# A minibinder for a Neptunomonas lipoprotein

The starting design is an 88-residue minibinder whose β-strands rest against a lipoprotein from Neptunomonas, mostly on the target's loops. All structures and binding effects here are inferred by computation, not observed in experiments.

Target: MKLLGPLLCCIWLTACTTHGVQNPNYTQVRSSLVVNDINNYGCAQPLISDIEYIIDTGVRVTETELHDHYSTTGCSVSGTLLDNGLVKDFTFDFGGLIYINDGTTIACGPSCCADPSFEYCTYEE

Starting design: NVIRLENMAMLGIEFYHLGYRIHVVVAINADGIIPLHVDIKPIDPDAPDLDEVKEEIDEAVKEAVMERKDEIEEIAKELGNDVELVIN

Folding the sequences together gives this model.
Amino acid sequence: MKLLGPLLCCIWLTACTTHGVQNPNYTQVRSSLVVNDINNYGCAQPLISDIEYIIDTGVRVTETELHDHYSTTGCSVSGTLLDNGLVKDFTFDFGGLIYINDGTTIACGPSCCADPSFEYCTYEE
Amino acid sequence: NVIRLENMAMLGIEFYHLGYRIHVVVAINADGIIPLHVDIKPIDPDAPDLDEVKEEIDEAVKEAVMERKDEIEEIAKELGNDVELVIN
């Protein structure tokens, strides 16, 4: 069954122009990072700017895309960031994957991985 | 695919075997080659149970790592770790 587009349009014409409905806007990664080094690799803490680079240039990915095209590394950090002023937890895997506790995953995809100066990349076509 | 950081590197090796996608991460630092991180995902709906093919997948992982022996040893040498990779 097709969605109720005409009904939704009516809602949009009368009351759906609310100021509280916003796209996620992840900012302000906090400096208090916790390194998760489960295999004793000696995982070095990444720069805040590396995490912010993925937030700014990465792609939102589904579980299927993660399964098919990305990999974890056994090195990660956990921390917090803001989403439109709300504090949220995240985990950054060194494979270029940011898991946010609202269910969003942002990954260093093809464009991000094409940057030769950025190391946190596992994307495979 | 190699992730190079200040004091370590992570070499990713991906291959397909017996209906599984296998991704191996070899972590390399100045202290030596450390245990592998292995991600094994079924991609063929008819893939045998992992328990039934565990030894064959383990051997395939060892072979895949040893196929990259020269590259792993070169990366280790760049980090000051002059080791020889051997099959155990």
């Amino acid at each position: 069954m097709k969605l109720l587009g005409p009904l939704l349009c009516c809602i949009w014409l009368t009351a759906c122009t609310t100021h509280g409905v916003q796209n996620p806007n992840y900012t302000q990664v906090r400096s208090s990072l916790v390194v998760n080094d489960i295999n004793n690799y000696g995982c070095a803490q990444p720069l805040i700017s590396d995490i912010e680079y993925i937030i700014d240039t990465g792609v939102r990915v589904t579980e299927t895309e993660l399964h098919d095209h990305y990999s974890t590394t056994g090195c990660s950090v956990s921390g917090t960031l803001l989403d439109n002023g709300l504090v949220k937890d995240f985990t950054f895997d060194f494979g270029g994957l940011i898991y946010i506790n609202d269910g969003t995953t942002i990954a260093c995809g093809p464009s991000c991985c094409a940057d030769p100066s950025f190391e946190y990349c596992t994307y495979e076509e | 695919n190699v992730i190079r950081l200040e004091n370590m590197a992570m070499l990713g090796i991906e291959f397909y075997h017996l209906g599984y996608r296998i991704h191996v991460v070899v972590a390399i630092n100045a202290d030596g080659i450390i245990p592998l991180h292995v991600d094994i995902k079924p991609i063929d709906p008819d893939a045998p149970d992992l328990d039934e093919v565990k030894e064959e997948i383990d051997e395939a992982v060892k072979e895949a790592v040893m196929e990259r022996k020269d590259e792993i040893e070169e990366i280790a040498k760049e980090l000051g770790n002059d080791v020889e990779l051997v099959i155990n």

Binder strand 1 lies against target F94, E119 and Y120, while M8 and M10 on strand 2 touch target C75. Strands 3 and 4 meet target Y41 and the stretch from H67 to G74. Each candidate is made from, and compared with, the parent sequence, meaning the best design so far.

## Around target Y41 and C75

Can you estimate whether N29S improves, impairs or maintains binding?

Result: It is predicted to impair binding. On binder strand 3, N29 hydrogen-bonds to the backbone of target Y41. Serine may be too short to do so, but the candidate has no reliable pose to inspect.

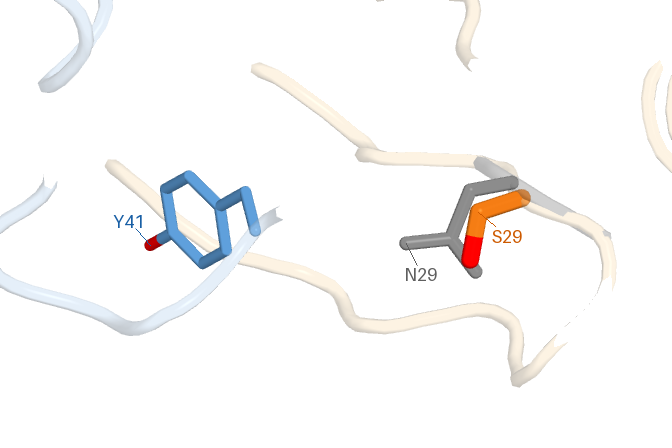
N29S near target Y41, with the old side chain gray, the new one orange and target residues blue. Only one of the repeated predictions is pictured each time, with dashes for its possible hydrogen bonds; only those that persist from model to model count as bonds in the text.

Would M8F+V25F+N29Q+P35K be a gain or a loss for binding?

Result: A predicted gain, and this becomes the parent sequence. Binder F8 keeps methionine's contact with target C75 and also lies against G42, C43 and F94. Where valine only grazed the surface, binder F25 covers target S71, T73 and T122. Binder Q29 bonds to the target backbone at N40 as well as Y41, and binder K35 trades proline's backbone bond to target Y41 for bonds to N39 and N40. Larger side chains plausibly fill gaps, though none can be credited alone.

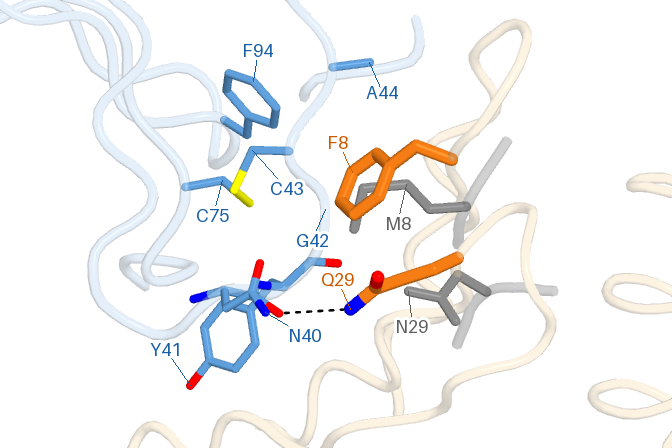
M8F and N29Q with target N40, Y41, C43, C75 and F94.

Up, down or flat: binding after F8Y?

Result: Sharply down in the prediction, with no dependable pose. Tyrosine adds only a hydroxyl, which suggests that the site around target C43, C75 and F94 lacks room or a polar partner at the ring's tip.

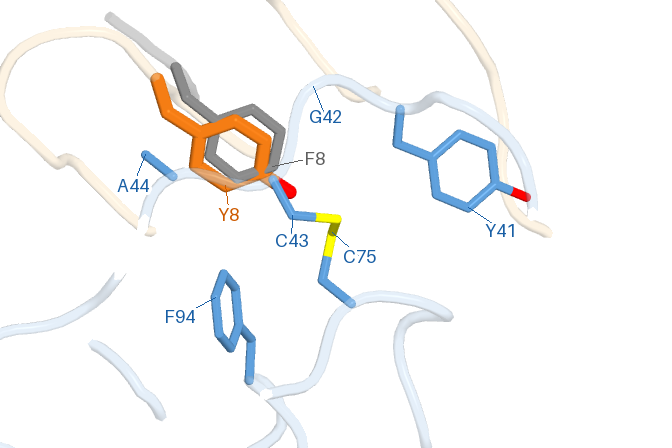
F8Y with target Y41, C43, C75 and F94.

Does F8M+Y16N+K35L+K41R improve, impair or maintain binding?

Result: It impairs predicted binding. Binder M8 only brushes the site phenylalanine occupied, and N16 has no lasting contact. Binder L35 and R41 still touch target Y41 and H67 respectively, but lose the lysines' hydrogen bonds to the target backbone. Both packing and polar losses may contribute.

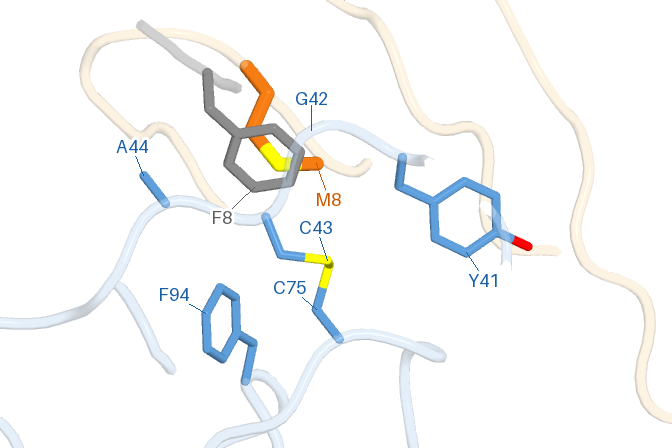
F8M with target G42, C43, C75 and F94.

Would I3Y+F8I+M10S+H37N be a gain or a loss?

Result: A large predicted loss, and the binder cannot be placed reliably. In the parent sequence, these positions together cover target Y41, T73, C75, F94 and Y120. Shrinking binder F8, M10 and H37 while enlarging I3 may spoil that fit.

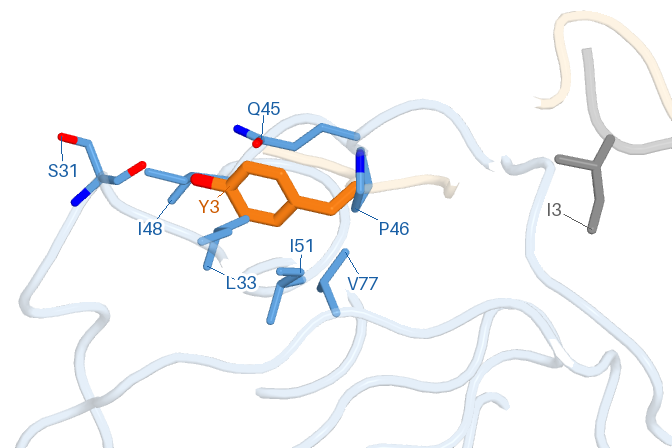
I3Y, laid onto the parent sequence's pose, with target L33, Q45, P46 and I48.

## Across the binder's strands

Up, down or flat: binding after L36Q?

Result: Predicted binding is far up, and Q36 joins the parent sequence. On binder strand 4, leucine and glutamine alike only skim target Y41, so local contacts do not explain the gain. Elsewhere, binder N1 and V2 gain hydrogen bonds to target E119, and binder L5 reaches target P46.

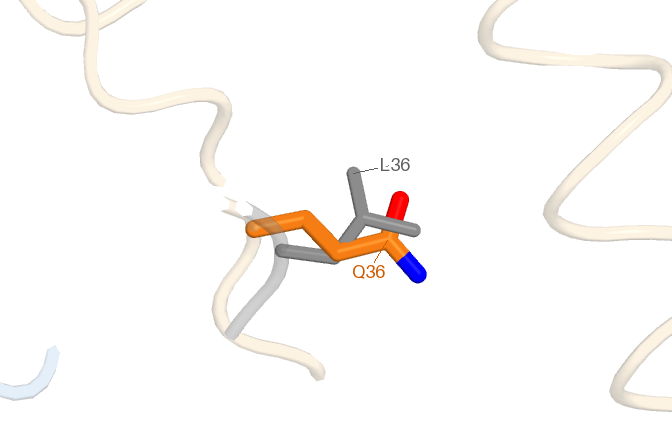
L36Q, with no target residue close enough to draw.

Is I3M+Q29W likely to improve, impair or maintain binding?

Result: It is predicted to impair binding severely, leaving no trustworthy pose. Tryptophan may be too bulky to reproduce binder Q29's bonds to the backbone of target N40 and Y41. Methionine could also disturb binder I3's packing against target F94, E119 and Y120.

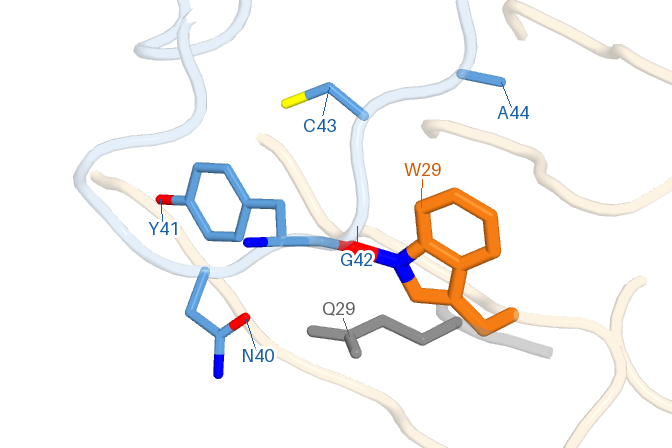
Q29W with target N40, Y41 and G42.

Would L5H+F8W+Q29V+K41R be a gain or a loss?

Result: A computed loss. Binder W8 keeps phenylalanine's packing partners and bonds to the backbone of target Y41 and G42, while binder H5 bonds to target Y120. Binder R41 preserves lysine's contacts. However, binder V29 gives up glutamine's hydrogen bonds, and V2 loses its bond to target E119. The new bonds apparently do not compensate.

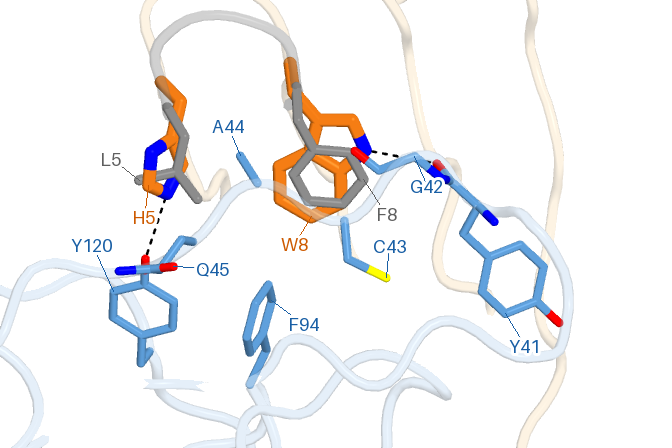
F8W and L5H with target Y41, G42, A44, F94 and Y120.

Up, down or flat: binding after V2D+A27M?

Result: Far down, as modelled. Binder M27 rests on target Y41 as alanine did, but binder positions 1 and 2 lose their bonds to target E119. Repulsion between the new aspartate and that glutamate is one possible cause.

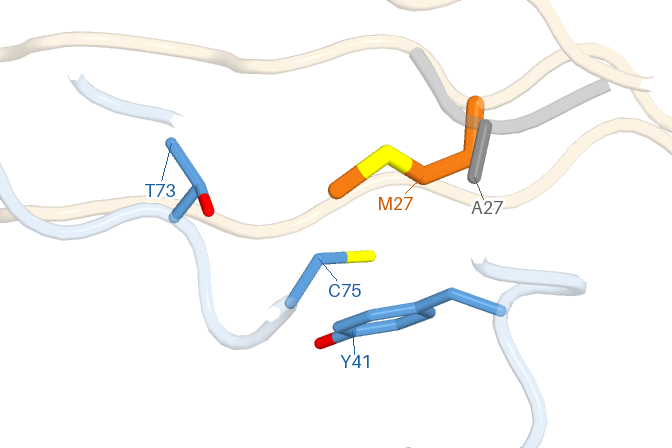
A27M with target Y41, T73 and C75.

## Around target S71 and E124

Does E14I+F25Y improve, impair or maintain binding?

Result: It greatly impairs predicted binding, and no reliable pose emerges. E14I removes a negative charge near target E124, which looks helpful in principle. F25Y, though, adds a hydroxyl to a ring seated against target S71, T73 and T122. Either replacement could be responsible.

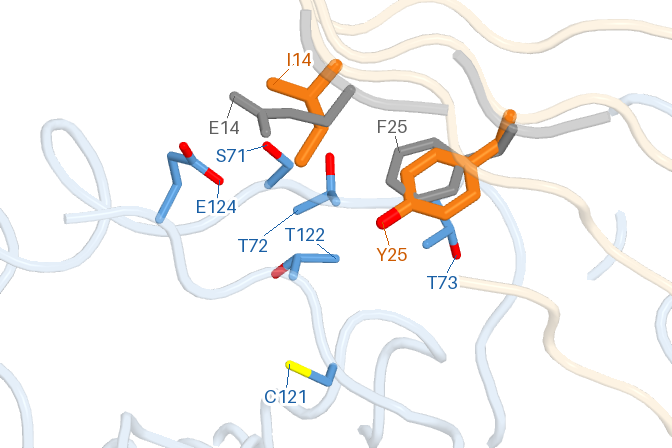
F25Y and E14I with target S71, T73, T122 and E124.

Would D39Q be a gain or a loss?

Result: A large predicted loss. On binder strand 4, glutamine retains aspartate's contact with target S71 and its bonds to T72, so the local picture offers little explanation. Farther away, binder N1 and V2 lose their bonds to target E119, and binder L5 leaves target P46.

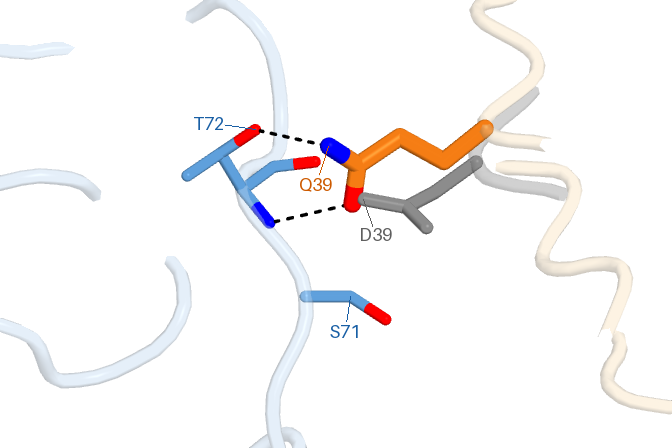
D39Q with target S71 and T72.

Up, down or flat: binding after E14R+I43K?

Result: Up in the prediction, and both replacements enter the parent sequence. Binder R14 turns a like-charge encounter with target E124 into a salt bridge and bonds to the backbone of target Y123. In a binder loop where isoleucine had no stable contact, K43 bonds to the backbone of target D68 and E125. Positive charge appears to suit this acidic region, although neither replacement is tested alone.

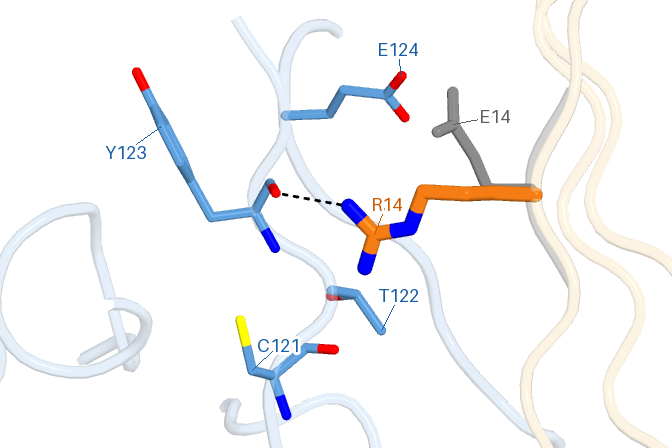
E14R with target T122, Y123 and E124.

## Around target A44, F94 and E119

Can you estimate whether F8P improves, impairs or maintains binding?

Result: It is expected to impair binding greatly. Binder P8 still touches target Y41, G42, C43 and C75, but not A44 or F94, and the binder's N-terminal bonds to target E119 disappear. Proline is smaller and lacks a backbone NH, so it may both underfill the site and distort strand 2.

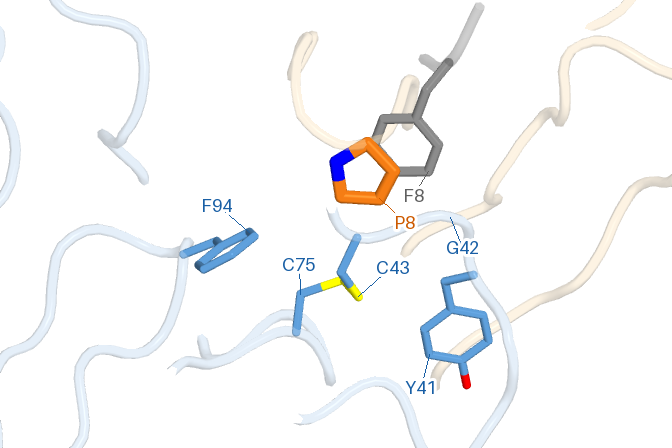
F8P, with the old binder laid onto the new pose, near target Y41, C43, C75 and F94.

Would F8L+R14V+Y16W+H37Y be a gain or a loss?

Result: A heavy loss in modelled binding. Of phenylalanine's partners, binder L8 keeps only target Y41. Binder V14 cannot form the salt bridge to target E124, and binder W16 loses tyrosine's hydrogen bond to that residue. Binder Y37 bonds to target T72 instead of Y41. Several regions change together, so the cause may be shared.

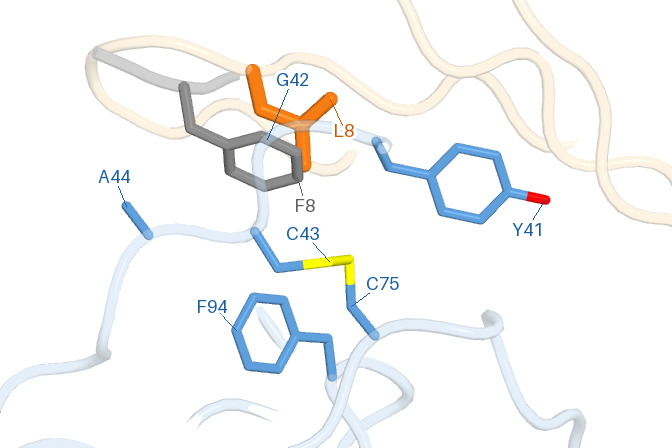
F8L with target Y41, C43, C75 and F94.

Up, down or flat: binding after V2K+H37L?

Result: Predicted binding is steeply down, with the pose uncertain. Leucine cannot supply binder H37's side-chain hydrogen bond to target Y41. Binder V2 holds target E119 through its backbone, so a positive side chain there need not help.

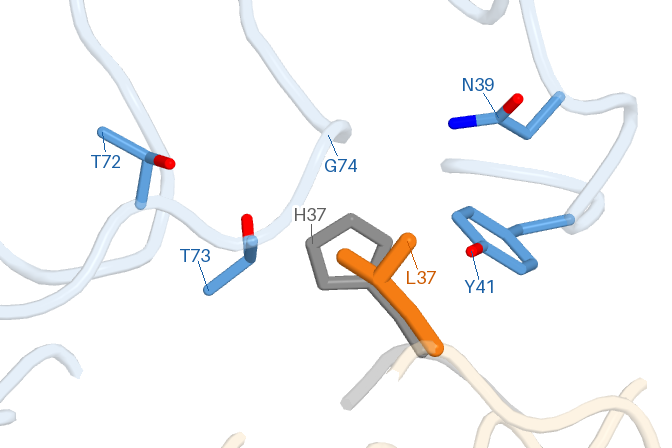
H37L with target Y41, T72, T73 and G74.

Does I3W+L5F+E6Y+F8Q improve, impair or maintain binding?

Result: It strongly impairs computed binding. Binder strand 1 appears to slide: W3 bonds to the backbone of target C121, while binder F5 and Y6 lie toward target E119. Binder N7 takes over bonding to that glutamate from N1 and V2. Polar Q8 on the binder finds target Y120 but loses target C43 and C75.

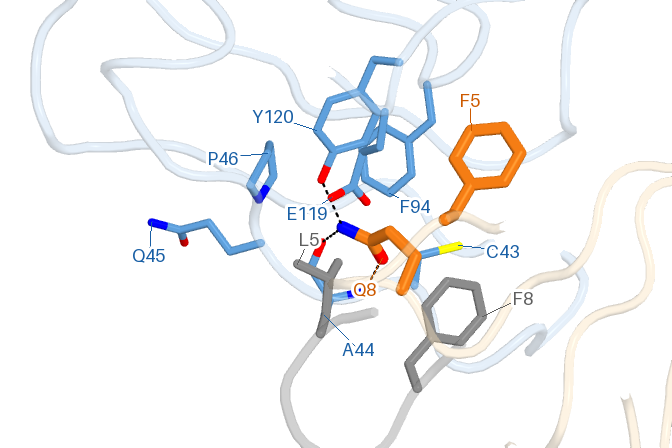
F8Q and L5F, with the old binder laid onto the new pose, near target A44, F94, E119 and Y120.

Would E6S be a gain or a loss?

Result: Neither one, as predicted binding is about the same, and the parent sequence stays. Either side chain in this binder loop only grazes target A44, so there is probably little to lose.

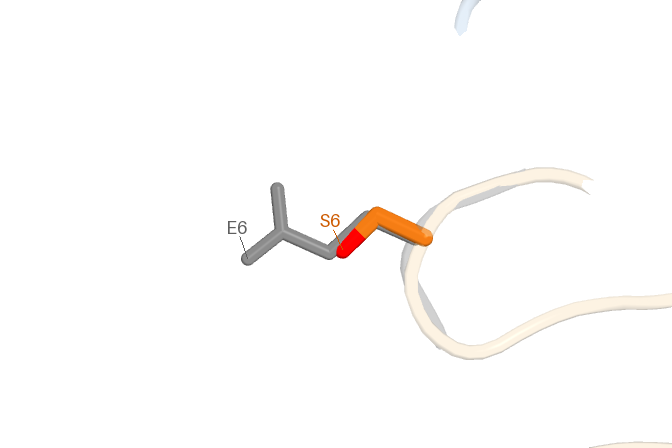
E6S, with no target residue near enough to show.

Up, down or flat: binding after N1Q+I3Y+N7D+K43S?

Result: Far down, by prediction. Binder Y3 adds a bond to the backbone of target C121, but binder positions 1 and 2 release target E119. The short S43 on the binder loses lysine's bonds to target D68 and E125. Binder position 7 has no persistent contact either way.

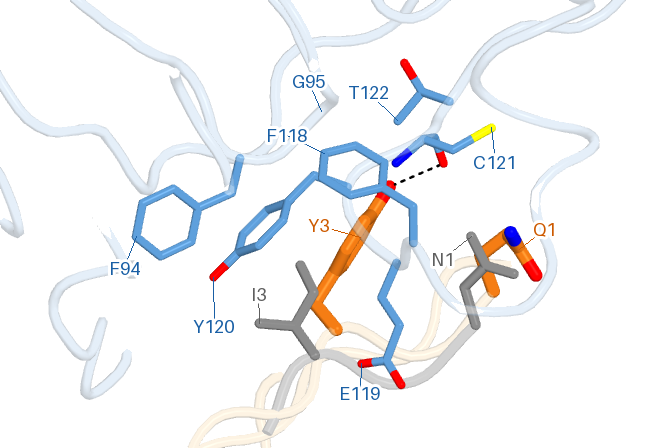
I3Y and N1Q with target E119, Y120 and C121.

## The whole interface

The best design carries M8F+E14R+V25F+N29Q+P35K+L36Q+I43K. It is predicted to bind far better than the start, with a confidently modelled interface.

Final design: NVIRLENFAMLGIRFYHLGYRIHVFVAIQADGIIKQHVDIKPKDPDAPDLDEVKEEIDEAVKEAVMERKDEIEEIAKELGNDVELVIN

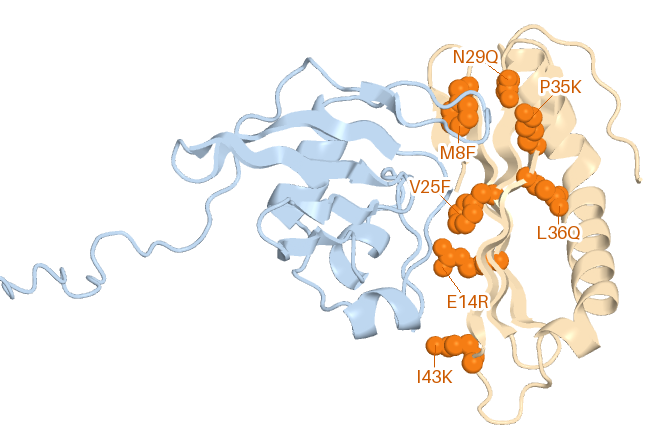
The final complex, with the target pale blue, the binder pale orange and side chains that differ from the start as orange spheres.

What does this target want from a binder?

The predictions favor a nonpolar center, with binder F8 against target C43, C75 and F94, and binder F25 over target S71, T73 and T122. Around it they favor hydrogen-bonding side chains: binder Q29, K35 and H37 at the target's Y41 loop, binder D39 at target T72, and binder K41 at target H67. Near the acidic target residues D68, E124 and E125, they favor positive charge at binder positions 14 and 43. Binder Q36 is also preferred, despite having little direct contact.

The predictions argue against tyrosine or proline at binder position 8, serine at 29 and glutamine at 39, each unfavorable alone. Other substitutes for F8 also fare worse, though only tested in combinations. Finally, they favor keeping the binder's N-terminus bonded to target E119, a contact whose loss repeatedly accompanies weaker predicted binding, even when the replacement lies elsewhere.